Fitting an antibody to a nucleotidyltransferase domain

A tryptophan sits on a helix at one side of this binding site, with a run of acidic residues nearby. The target is a nucleotidyltransferase domain-containing protein from a Spirochaetaceae bacterium, and the binder is an antibody Fv with a heavy chain (HC) and a light chain (LC). All structures and outcomes here were computed, so experiments might tell a different story.

Target sequence: MNWTAEDTREVAQRRLKKEAVRAAALEQRRSAAHEHAAKLAQEIGAADTTVRRIWGFGSVFDRRLRFREGSDIDLAVEGGSIVAWKMSQQSDWKIDWVELEEQDDSMLRSVQSAGVVLYER

Starting design: VH: QVQLQQPGAELVRPGASVKLSCKASGYTSTGRLVNWFKQRPDQGLEWIGRINTILDVIHYNQKFKDKAILTVDRSSSTAYMQLSSLTSEDSAVYYCTRRGGPSSTKKYKEYWGQGTSVTVSS VL: DVVMTQTPLSLPVSLGDQASISCRSSQTYVDSNGDIYLHWYLQKPGQSPKLLIYKVSNRASGVPDRFSGSGSGTDFTLKISRVEAEDLGVYFCSQYYPYLLTFGGGTKLEIK

Here is the predicted structure of the unmutated complex.
């Protein structure tokens, strides 16, 4: 059986539709991660008075970065305590908890310039 | 090269306060975190707390939260630890440390002061 | 709340011997990158502690390759393949657990 021009177009259309469905699912997941992170940051800040600020960064919050199904939620925290950290670990999402005080100047500048403030005291 | 200067000794009375200094010179490429440690004779090291000299964020070991106050003076690159209500249990050598080194190094570096020997004597 | 237990408390050796020092943590923190912030220090008499090994197995700058660190879970080991006189002193392990830095009680490496 030889391929026709119509057979080739049908295969191409099915591929494009499958790719569009996957892209929509990834964007839905990114949006859910963003909303979860924002709510979690507010809850953490309310419970732990030593938290001064929580930033979201990485692929959930920076659209220049590639978001994948296995992507972490990246939180950079100014202040905090074991209370805040334990709250983050109770999440169903994988939280990359970054203590801003422990980071070098390059990382600090990157978070402060490109990050999204999720909580501020 | 980062160097941390601490006074060698302090003799203080019970009930008084003392303010220990830790002056940094040189450049560091990793965060500006200053940690403080206590070492008594025949004892290991105890972590007192840390202060980030840029963010002014302070974390204390809960054991020391009512004993120590950490501050910084950015203009002189000096970190301070004030110890209050001194008792014989506070007689120890106190170290400050900074993490860091020249930029572009891949290796983790840590710098220690020579320590201040605090003697609380009646 | 994190307890670091070092054994032995005293380790007498002859020069040229292999030495092995154990550190056990009651709880071990593994960060999102898989890193364990367990470090080893040497303190010689009259000196401040000096970092030897960071993150379990990485030698600090200027540390001879006769020093090696290993371990996983809650059990960690510092080995010295051939003890030299400049290796004598007290060895400490430490761990960073979120917002808490703790030390072991120390191991004195000394001549028999």
């Amino acid at each position: 059986m030889n391929w026709t021009a119509e057979d080739t177009r049908e295969v191409a259309q099915r591929r494009l539709k499958k790719e569009a469905v996957r892209a929509a699912a990834l964007e839905q997941r990114r949006s859910a991660a963003h909303e979860h992170a924002a709510k979690l940051a507010q809850e953490i800040g309310a419970a732990d008075t030593t938290v001064r600020r929580i930033w979201g960064f990485g692929s959930v919050f920076d659209r220049r970065l590639r978001f994948r199904e296995g992507s972490d939620i990246d939180l950079a925290v100014e202040g905090g305590s074991i209370v805040a950290w334990k709250m983050s670990q109770q999440s169903d999402w994988k939280i990359d908890w970054v203590e801003l005080e422990e980071q070098d100047d390059s990382m600090l500048r990157s978070v402060q310039s490109a990050g999204v403030v999720l909580y501020e005291r | 090269q980062v160097q941390l200067q601490q006074p060698g000794a302090e003799l203080v009375r019970p009930g008084a306060s003392v303010k220990l200094s830790c002056k940094a010179s040189g450049y560091t490429s990793t965060g500006r975190l200053v940690n403080w440690f206590k070492q008594r004779p025949d004892q290991g090291l105890e972590w007192i707390g840390r202060i980030n000299t840029i963010l002014d964020v302070i974390h204390y070991n809960q054991k020391f939260k009512d004993k120590a106050i950490l501050t910084v003076d950015r203009s002189s690159s000096t970190a301070y630890m004030q110890l209050s209500s001194l008792t014989s249990e506070d007689s120890a050598v106190y170290y400050c440390t900074r993490r860091g080194g020249p930029s572009s190094t891949k290796k983790y570096k840590e710098y220690w002061g020579q320590g201040t020997s605090v003697t609380v004597s009646s | 709340d994190v307890v670091m237990t070092q054994t032995p408390l005293s380790l007498p050796v002859s020069l040229g011997d292999q030495a092995s020092i154990s550190c056990r943590s009651s709880q071990t923190y593994v960060d999102s990158n898989g890193d364990i912030y367990l470090h080893w220090y040497l303190q010689k008499p009259g000196q401040s502690p000096k970092l030897l090994i960071y993150k379990v197995s990485n030698r600090a700058s200027g540390v001879p390759d006769r020093f090696s660190g290993s371990g996983s879970g809650t059990d960690f080991t510092l080995k010295i393949s051939r003890v030299e006189a400049e290796d004598l002193g007290v060895y400490f392990c430490s761990q960073y657990y979120p917002y808490l830095l703790t030390f072991g009680g120390g191991t004195k490496l000394e001549i028999k």

Numbering runs sequentially along each chain, with no antibody scheme. Binder residues carry HC or LC, and all others belong to the target.

In the starting model, the LC loops lay against that tryptophan, Trp85, and reached across to Gly79 and Glu99. The HC loops covered Glu101, Glu102, Asp105 and Leu108. Each mutant was made from the best design so far and compared with it.

The binder with HC Arg50 to Lys, in CDR-H2, was predicted to bind more tightly than the starting design. Arginine had formed salt bridges with Glu99 and Glu102. Lysine kept them while giving up close packing against Glu102. Elsewhere, HC Arg32 gained contacts with Asp104 and Leu108, and LC Tyr99 with Ile82. The benefit may have come from these adjustments around a preserved positive charge. This became the best design so far.

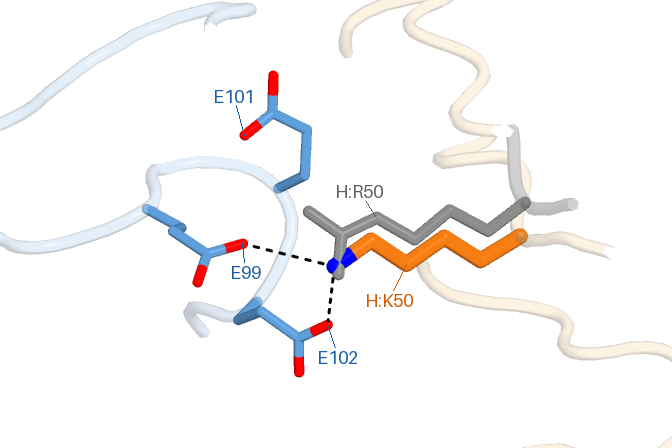
HC Arg50 to Lys beside Glu99, Glu101 and Glu102, with the old side chain in gray, the new one in orange and target residues in blue. These views use one predicted model apiece and draw its polar contacts as dashes; the text goes by what most predictions agree on, which may be fewer bonds.

The LC Tyr99 to Leu variant, changed in CDR-L3, was expected to bind far worse. Tyrosine had hydrogen-bonded to the Gly79 backbone and to Trp97 while resting against Gly80, Ser81, Ile82 and Glu99. With leucine, the model could not place the antibody reliably. Leucine has neither the ring nor the hydroxyl, and either loss could have mattered. Tyrosine stayed.

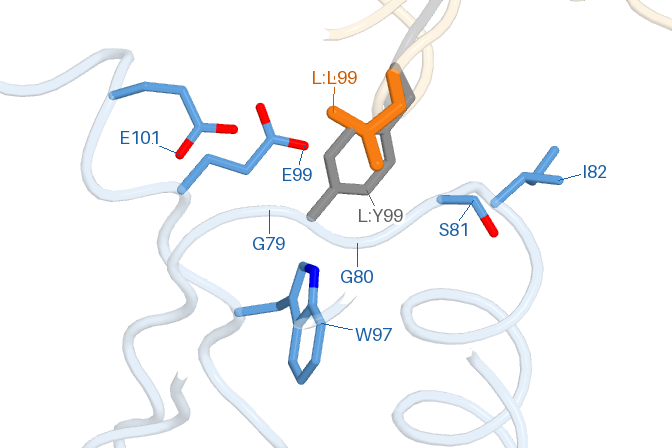
LC Tyr99 to Leu, with target residues including Gly79, Trp97 and Glu99.

For HC Leu55 to Ile, LC Tyr29 to His and LC Tyr99 to Val together, the prediction was strongly unfavorable. HC Leu55 in CDR-H2 had nestled among Glu78, Leu100, Glu101 and Leu108, and LC Tyr29 in CDR-L1 had leaned on Trp85. Again no trustworthy complex emerged. Removing LC Tyr99 was a plausible cause given the previous mutant, but the mutations could not be judged separately, and none was kept.

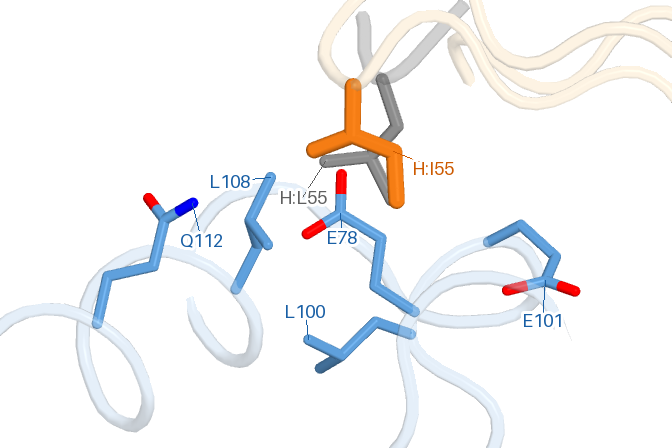
HC Leu55 to Ile near Glu78, Leu100, Glu101 and Leu108.

Swapping LC Tyr29 to Trp left predicted binding about where it was. Both rings lay against Trp85, so the larger one apparently did the same job. LC Tyr99 picked up contact with Trp85, while HC Arg32 lost its hold on Gln103, Asp104 and Leu108. The mutation was not carried forward.

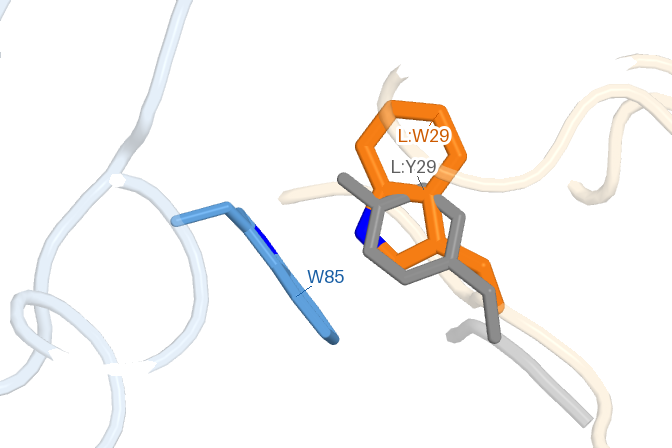
LC Tyr29 to Trp next to Trp85.

The binder with HC Asn52 to Ser and HC Ile54 to Arg, both in CDR-H2, was expected to bind more tightly than the best design so far. Serine gave up asparagine's hydrogen bond to the Glu101 backbone and only grazed that residue. At the other position, isoleucine had just brushed Leu108, whereas arginine lay along it and formed a salt bridge with Asp105, though it came near the like charge of Arg109. The new salt bridge is a tempting explanation, but neither mutation was tested alone. Both were kept.

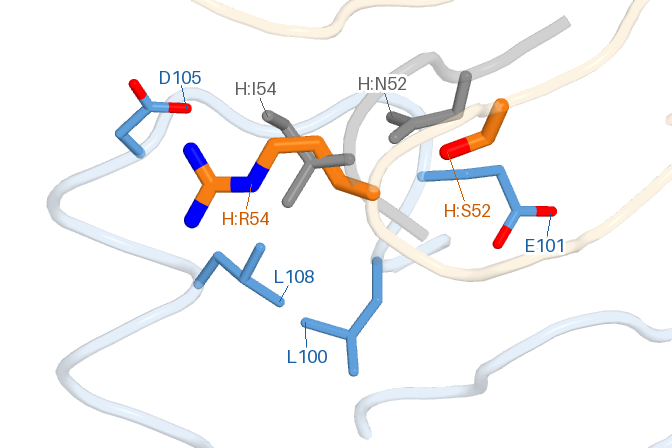
HC Ile54 to Arg and HC Asn52 to Ser, with Leu100, Glu101, Asp105 and Leu108.

The variant with HC Thr30 to Lys in CDR-H1 and HC Arg99 to His in CDR-H3 was predicted to bind about equally well. Threonine had only skimmed Asp105, and lysine found no lasting partner. Histidine lost the arginine's salt bridge with Glu102. Meanwhile, HC Asp56 gained a salt bridge with Arg52 and HC Arg32 engaged Gln103, which may have offset that loss. Neither mutation was retained.

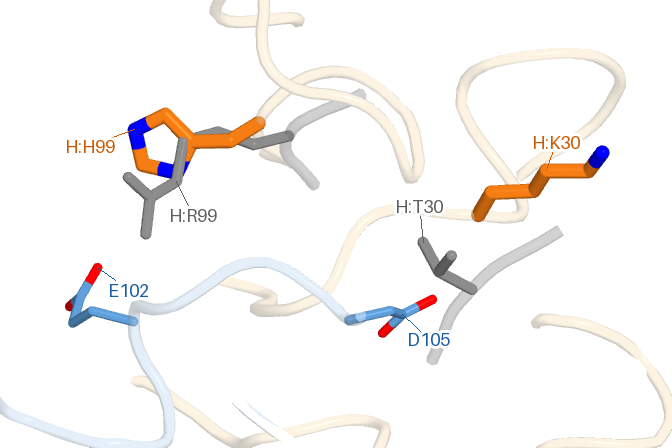
HC Arg99 to His and HC Thr30 to Lys, with Glu102 and Asp105.

For HC Leu33 to Tyr, in CDR-H1, the computed effect was unfavorable. Both side chains sat against Glu101 and Glu102, but with tyrosine present, HC His59 no longer pressed against Glu101. The bulkier ring may have disturbed the fit around these glutamates. Leucine stayed.

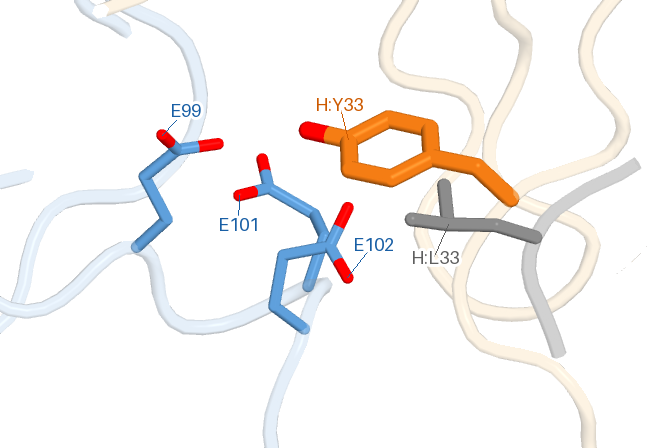
HC Leu33 to Tyr beside Glu99, Glu101 and Glu102.

Swapping HC Lys50 to Arg, HC Pro102 to Thr and LC Tyr96 to Lys gave a stronger predicted binder. The restored arginine now formed a salt bridge with Glu101 as well as Glu99 and Glu102. In CDR-L3, lysine replaced tyrosine's hydrogen bond to Glu99 with a salt bridge and also reached Glu102. In CDR-H3, proline had made glancing contact with Asp104, and threonine stayed clear of the target.

More positive charge facing the glutamates plausibly helped, although no single mutation can take the credit. Lysine had earlier been favored at HC position 50, so the better choice there may depend on its neighbors. This mutant became the best design so far.

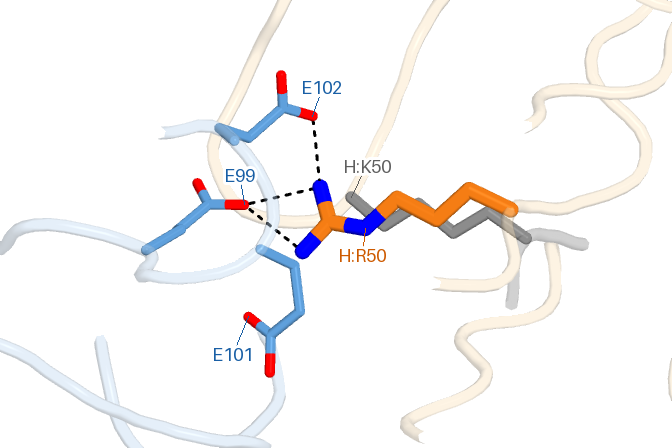
HC Lys50 to Arg among Glu99, Glu101 and Glu102.

The binder with HC Leu33 to Ile and HC Asp56 to Ile was predicted to bind less tightly. At HC position 33, isoleucine kept contact with Glu101 but lost Glu102, perhaps because it branches closer to the backbone. At HC position 56 in CDR-H2, the hydrogen bond to Arg52 survived, as it came from the binder's backbone, but the negative charge near that arginine was gone. Either change could have hurt, and both were dropped.

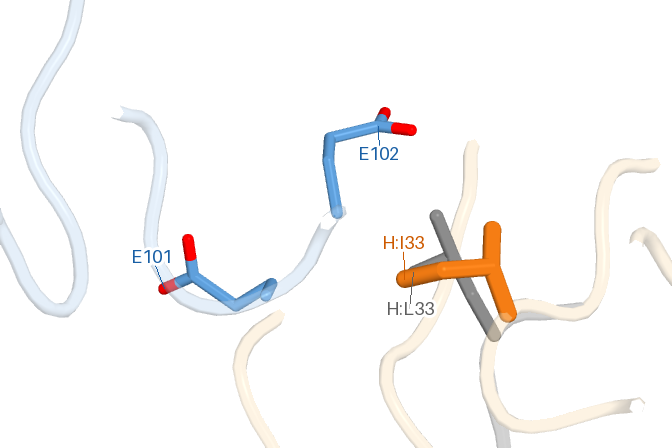
HC Leu33 to Ile beside Glu101 and Glu102.

The variant with HC Arg99 to Asn, HC Thr102 to Ser and LC Tyr97 to Asp was predicted to bind worse. Asparagine lost the salt bridge with Glu102, and serine came only faintly within reach of Asp104. In CDR-L3, tyrosine had covered Ile82 and Trp85, while aspartate abandoned them and sat at the fringe of Glu99. Since an earlier mutant had tolerated losing HC Arg99, trading a ring for an acid on this hydrophobic patch seemed the likelier cause. The set was discarded.

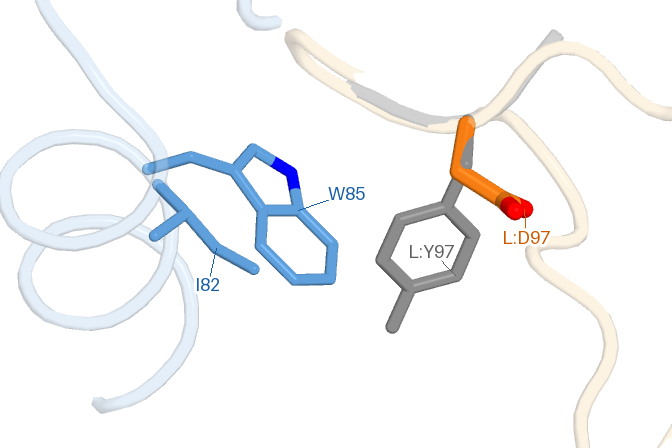
LC Tyr97 to Asp, with Ile82 and Trp85.

For HC Leu33 to Asn, the prediction was unfavorable. Asparagine replaced leucine's packing with hydrogen bonds to the Glu101 backbone and to Glu102. However, HC Arg50 lost its salt bridge with Glu101, and HC Leu55 lost contact with Glu78. The new bonds apparently did not repay those losses, and leucine remained.

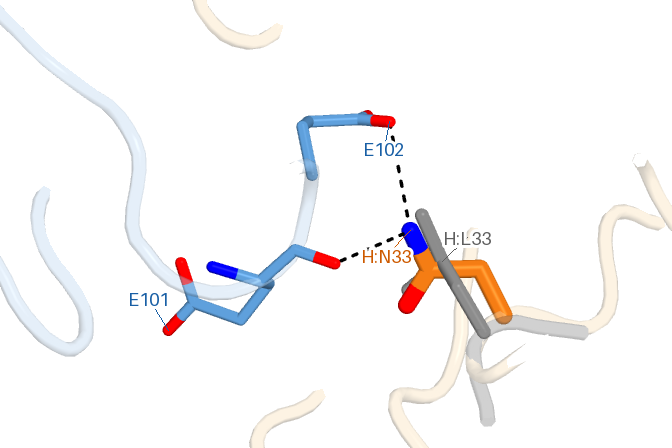
HC Leu33 to Asn beside Glu101 and Glu102.

Swapping HC Ser52 to Tyr, LC Tyr29 to Ile and LC Pro98 to Ala produced a much weaker predicted binder. Isoleucine lost the contact with Trp85, although alanine in CDR-L3 preserved the one proline had made. The new HC tyrosine touched Glu101 as serine had, but HC Leu33 came away from Glu101 and Glu102, and HC Arg50 lost its bridge to Glu101. Crowding by the new ring and poorer coverage of Trp85 may both have contributed. None of these mutations was kept.

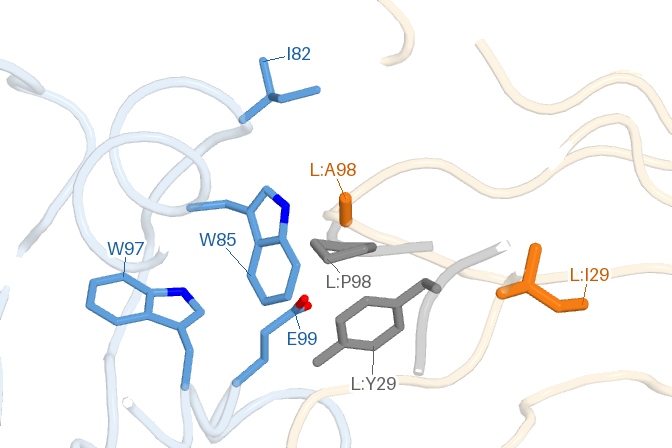
LC Pro98 to Ala and LC Tyr29 to Ile, with Ile82, Trp85, Trp97 and Glu99.

The binder with HC Arg32 to Tyr, in CDR-H1, was expected to bind about as tightly as the best design so far. This arginine had formed a salt bridge with Asp105 in the starting design but now only grazed it, and tyrosine made no persistent contact. With HC Arg54 pairing with Asp105, there was presumably little to lose. Arginine was left in place.

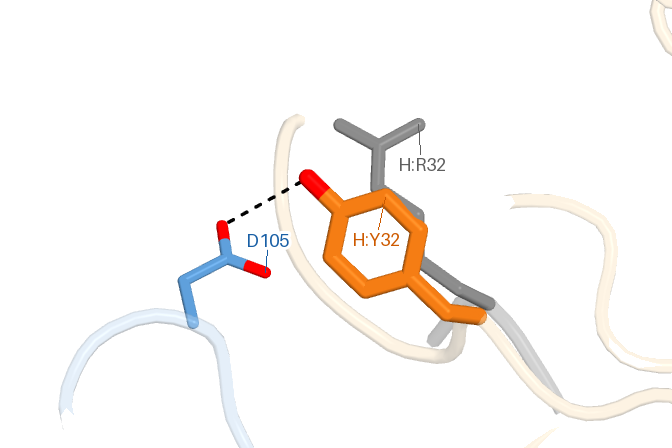
HC Arg32 to Tyr near Asp105.

The HC Leu33 to Gln variant was predicted to bind far worse. Like asparagine, glutamine traded packing for hydrogen bonds to the Glu101 backbone and Glu102, and the same neighboring contacts from HC Arg50 and HC Leu55 disappeared. The contacts did not explain why the penalty was larger. Across the replacements tried here, leucine's particular shape and nonpolar surface seemed to suit this spot best, and it stayed.

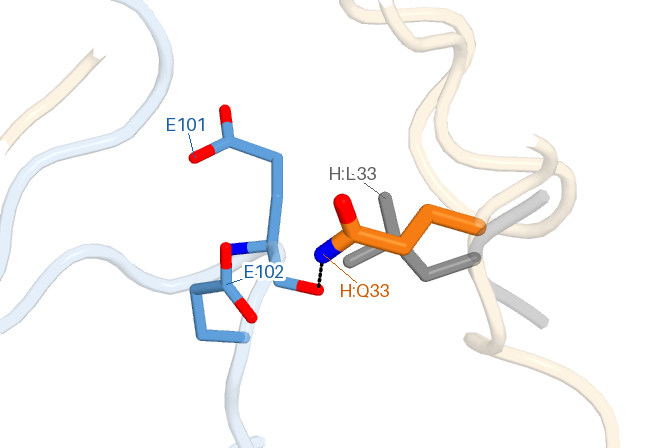
HC Leu33 to Gln beside Glu101 and Glu102.

For HC Arg54 to Ile, HC Thr102 to Ser and LC Lys96 to Tyr, the computed effect was strongly unfavorable. Isoleucine gave up the salt bridge with Asp105 and the packing against Leu108. Tyrosine made a hydrogen bond to Glu99 where lysine had made a salt bridge, and serine merely skimmed Asp104. The result supported the value of the lost positive charges, without showing which mattered more. These mutations were set aside.

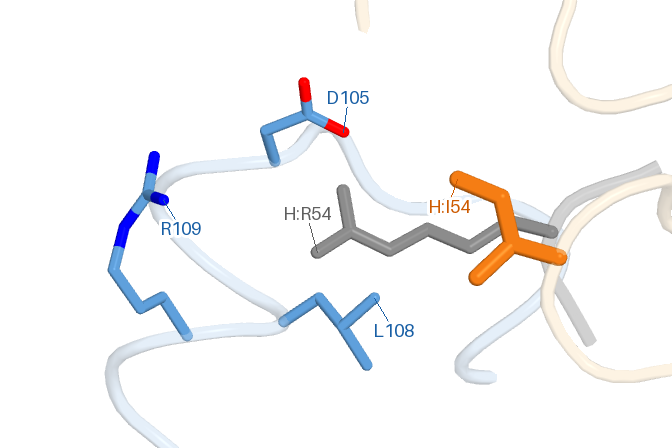
HC Arg54 to Ile, with Asp105, Leu108 and Arg109.

Swapping LC Tyr99 to Phe gave a much weaker predicted binder. The ring still sat against Gly80, Ser81 and Glu99, reached Val77 and Ile82, and kept its backbone hydrogen bond to Glu99. But the hydrogen bonds to Gly79 and Trp97 vanished, as did the bridge from HC Arg50 to Glu101 and the contact of HC Leu55 with Glu78. Phenylalanine differs from tyrosine only by the hydroxyl, so that group appeared to be an anchor that extra packing could not replace. Tyrosine was retained.

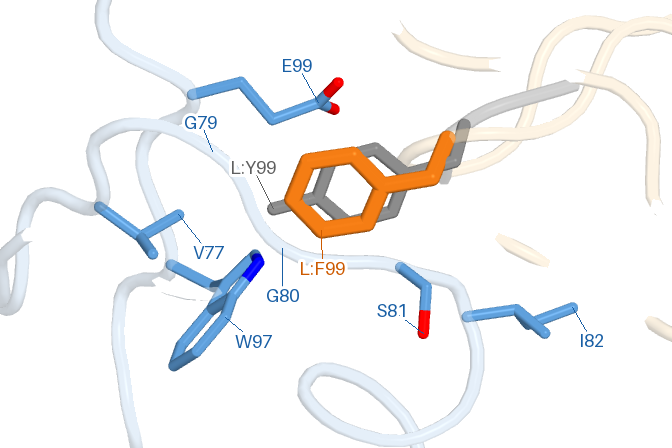
LC Tyr99 to Phe, with target residues including Val77, Gly79, Ile82, Trp97 and Glu99.

The best design overall differed from the start by HC Asn52 to Ser, HC Ile54 to Arg, HC Pro102 to Thr and LC Tyr96 to Lys, with HC position 50 back at its original arginine. It was predicted to bind far better than the starting design, and its interface was modelled with confidence.

Final design: VH: QVQLQQPGAELVRPGASVKLSCKASGYTSTGRLVNWFKQRPDQGLEWIGRISTRLDVIHYNQKFKDKAILTVDRSSSTAYMQLSSLTSEDSAVYYCTRRGGTSSTKKYKEYWGQGTSVTVSS VL: DVVMTQTPLSLPVSLGDQASISCRSSQTYVDSNGDIYLHWYLQKPGQSPKLLIYKVSNRASGVPDRFSGSGSGTDFTLKISRVEAEDLGVYFCSQKYPYLLTFGGGTKLEIK

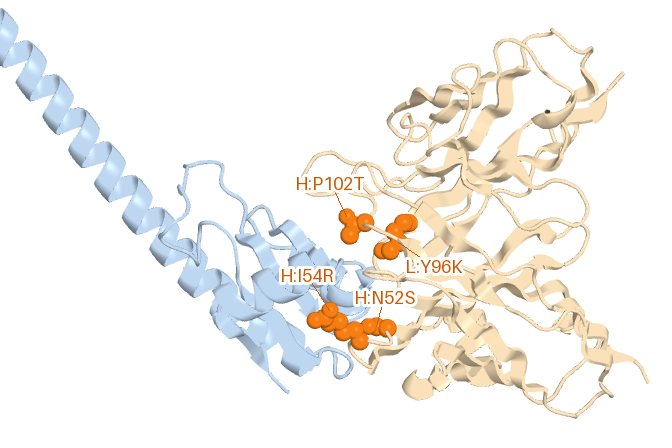
The whole final complex, with the target in pale blue, the binder in pale orange and side chains that differ from the start as orange spheres.

For this target, the predictions favor well-placed positive charge: arginine or lysine at HC position 50 facing Glu99 and Glu102, lysine at LC position 96 beside Glu99, and arginine at HC position 54 reaching Asp105. The last two were tested only alongside other mutations. Charge seemed to matter less at HC positions 32 and 99, which could be replaced in some mutants with little predicted effect.

The predictions also favor tyrosine at LC position 99, bonded to Gly79 and Trp97, and leucine at HC position 33, against Glu101 and Glu102. More tentatively, they favor aromatic rings at LC positions 29 and 97 around Trp85, and a small residue at HC position 52. They argue against removing the LC Tyr99 hydroxyl, putting an acid by the Ile82 and Trp85 patch, or replacing HC Leu33 with something bulkier or polar, even when the replacement makes new hydrogen bonds.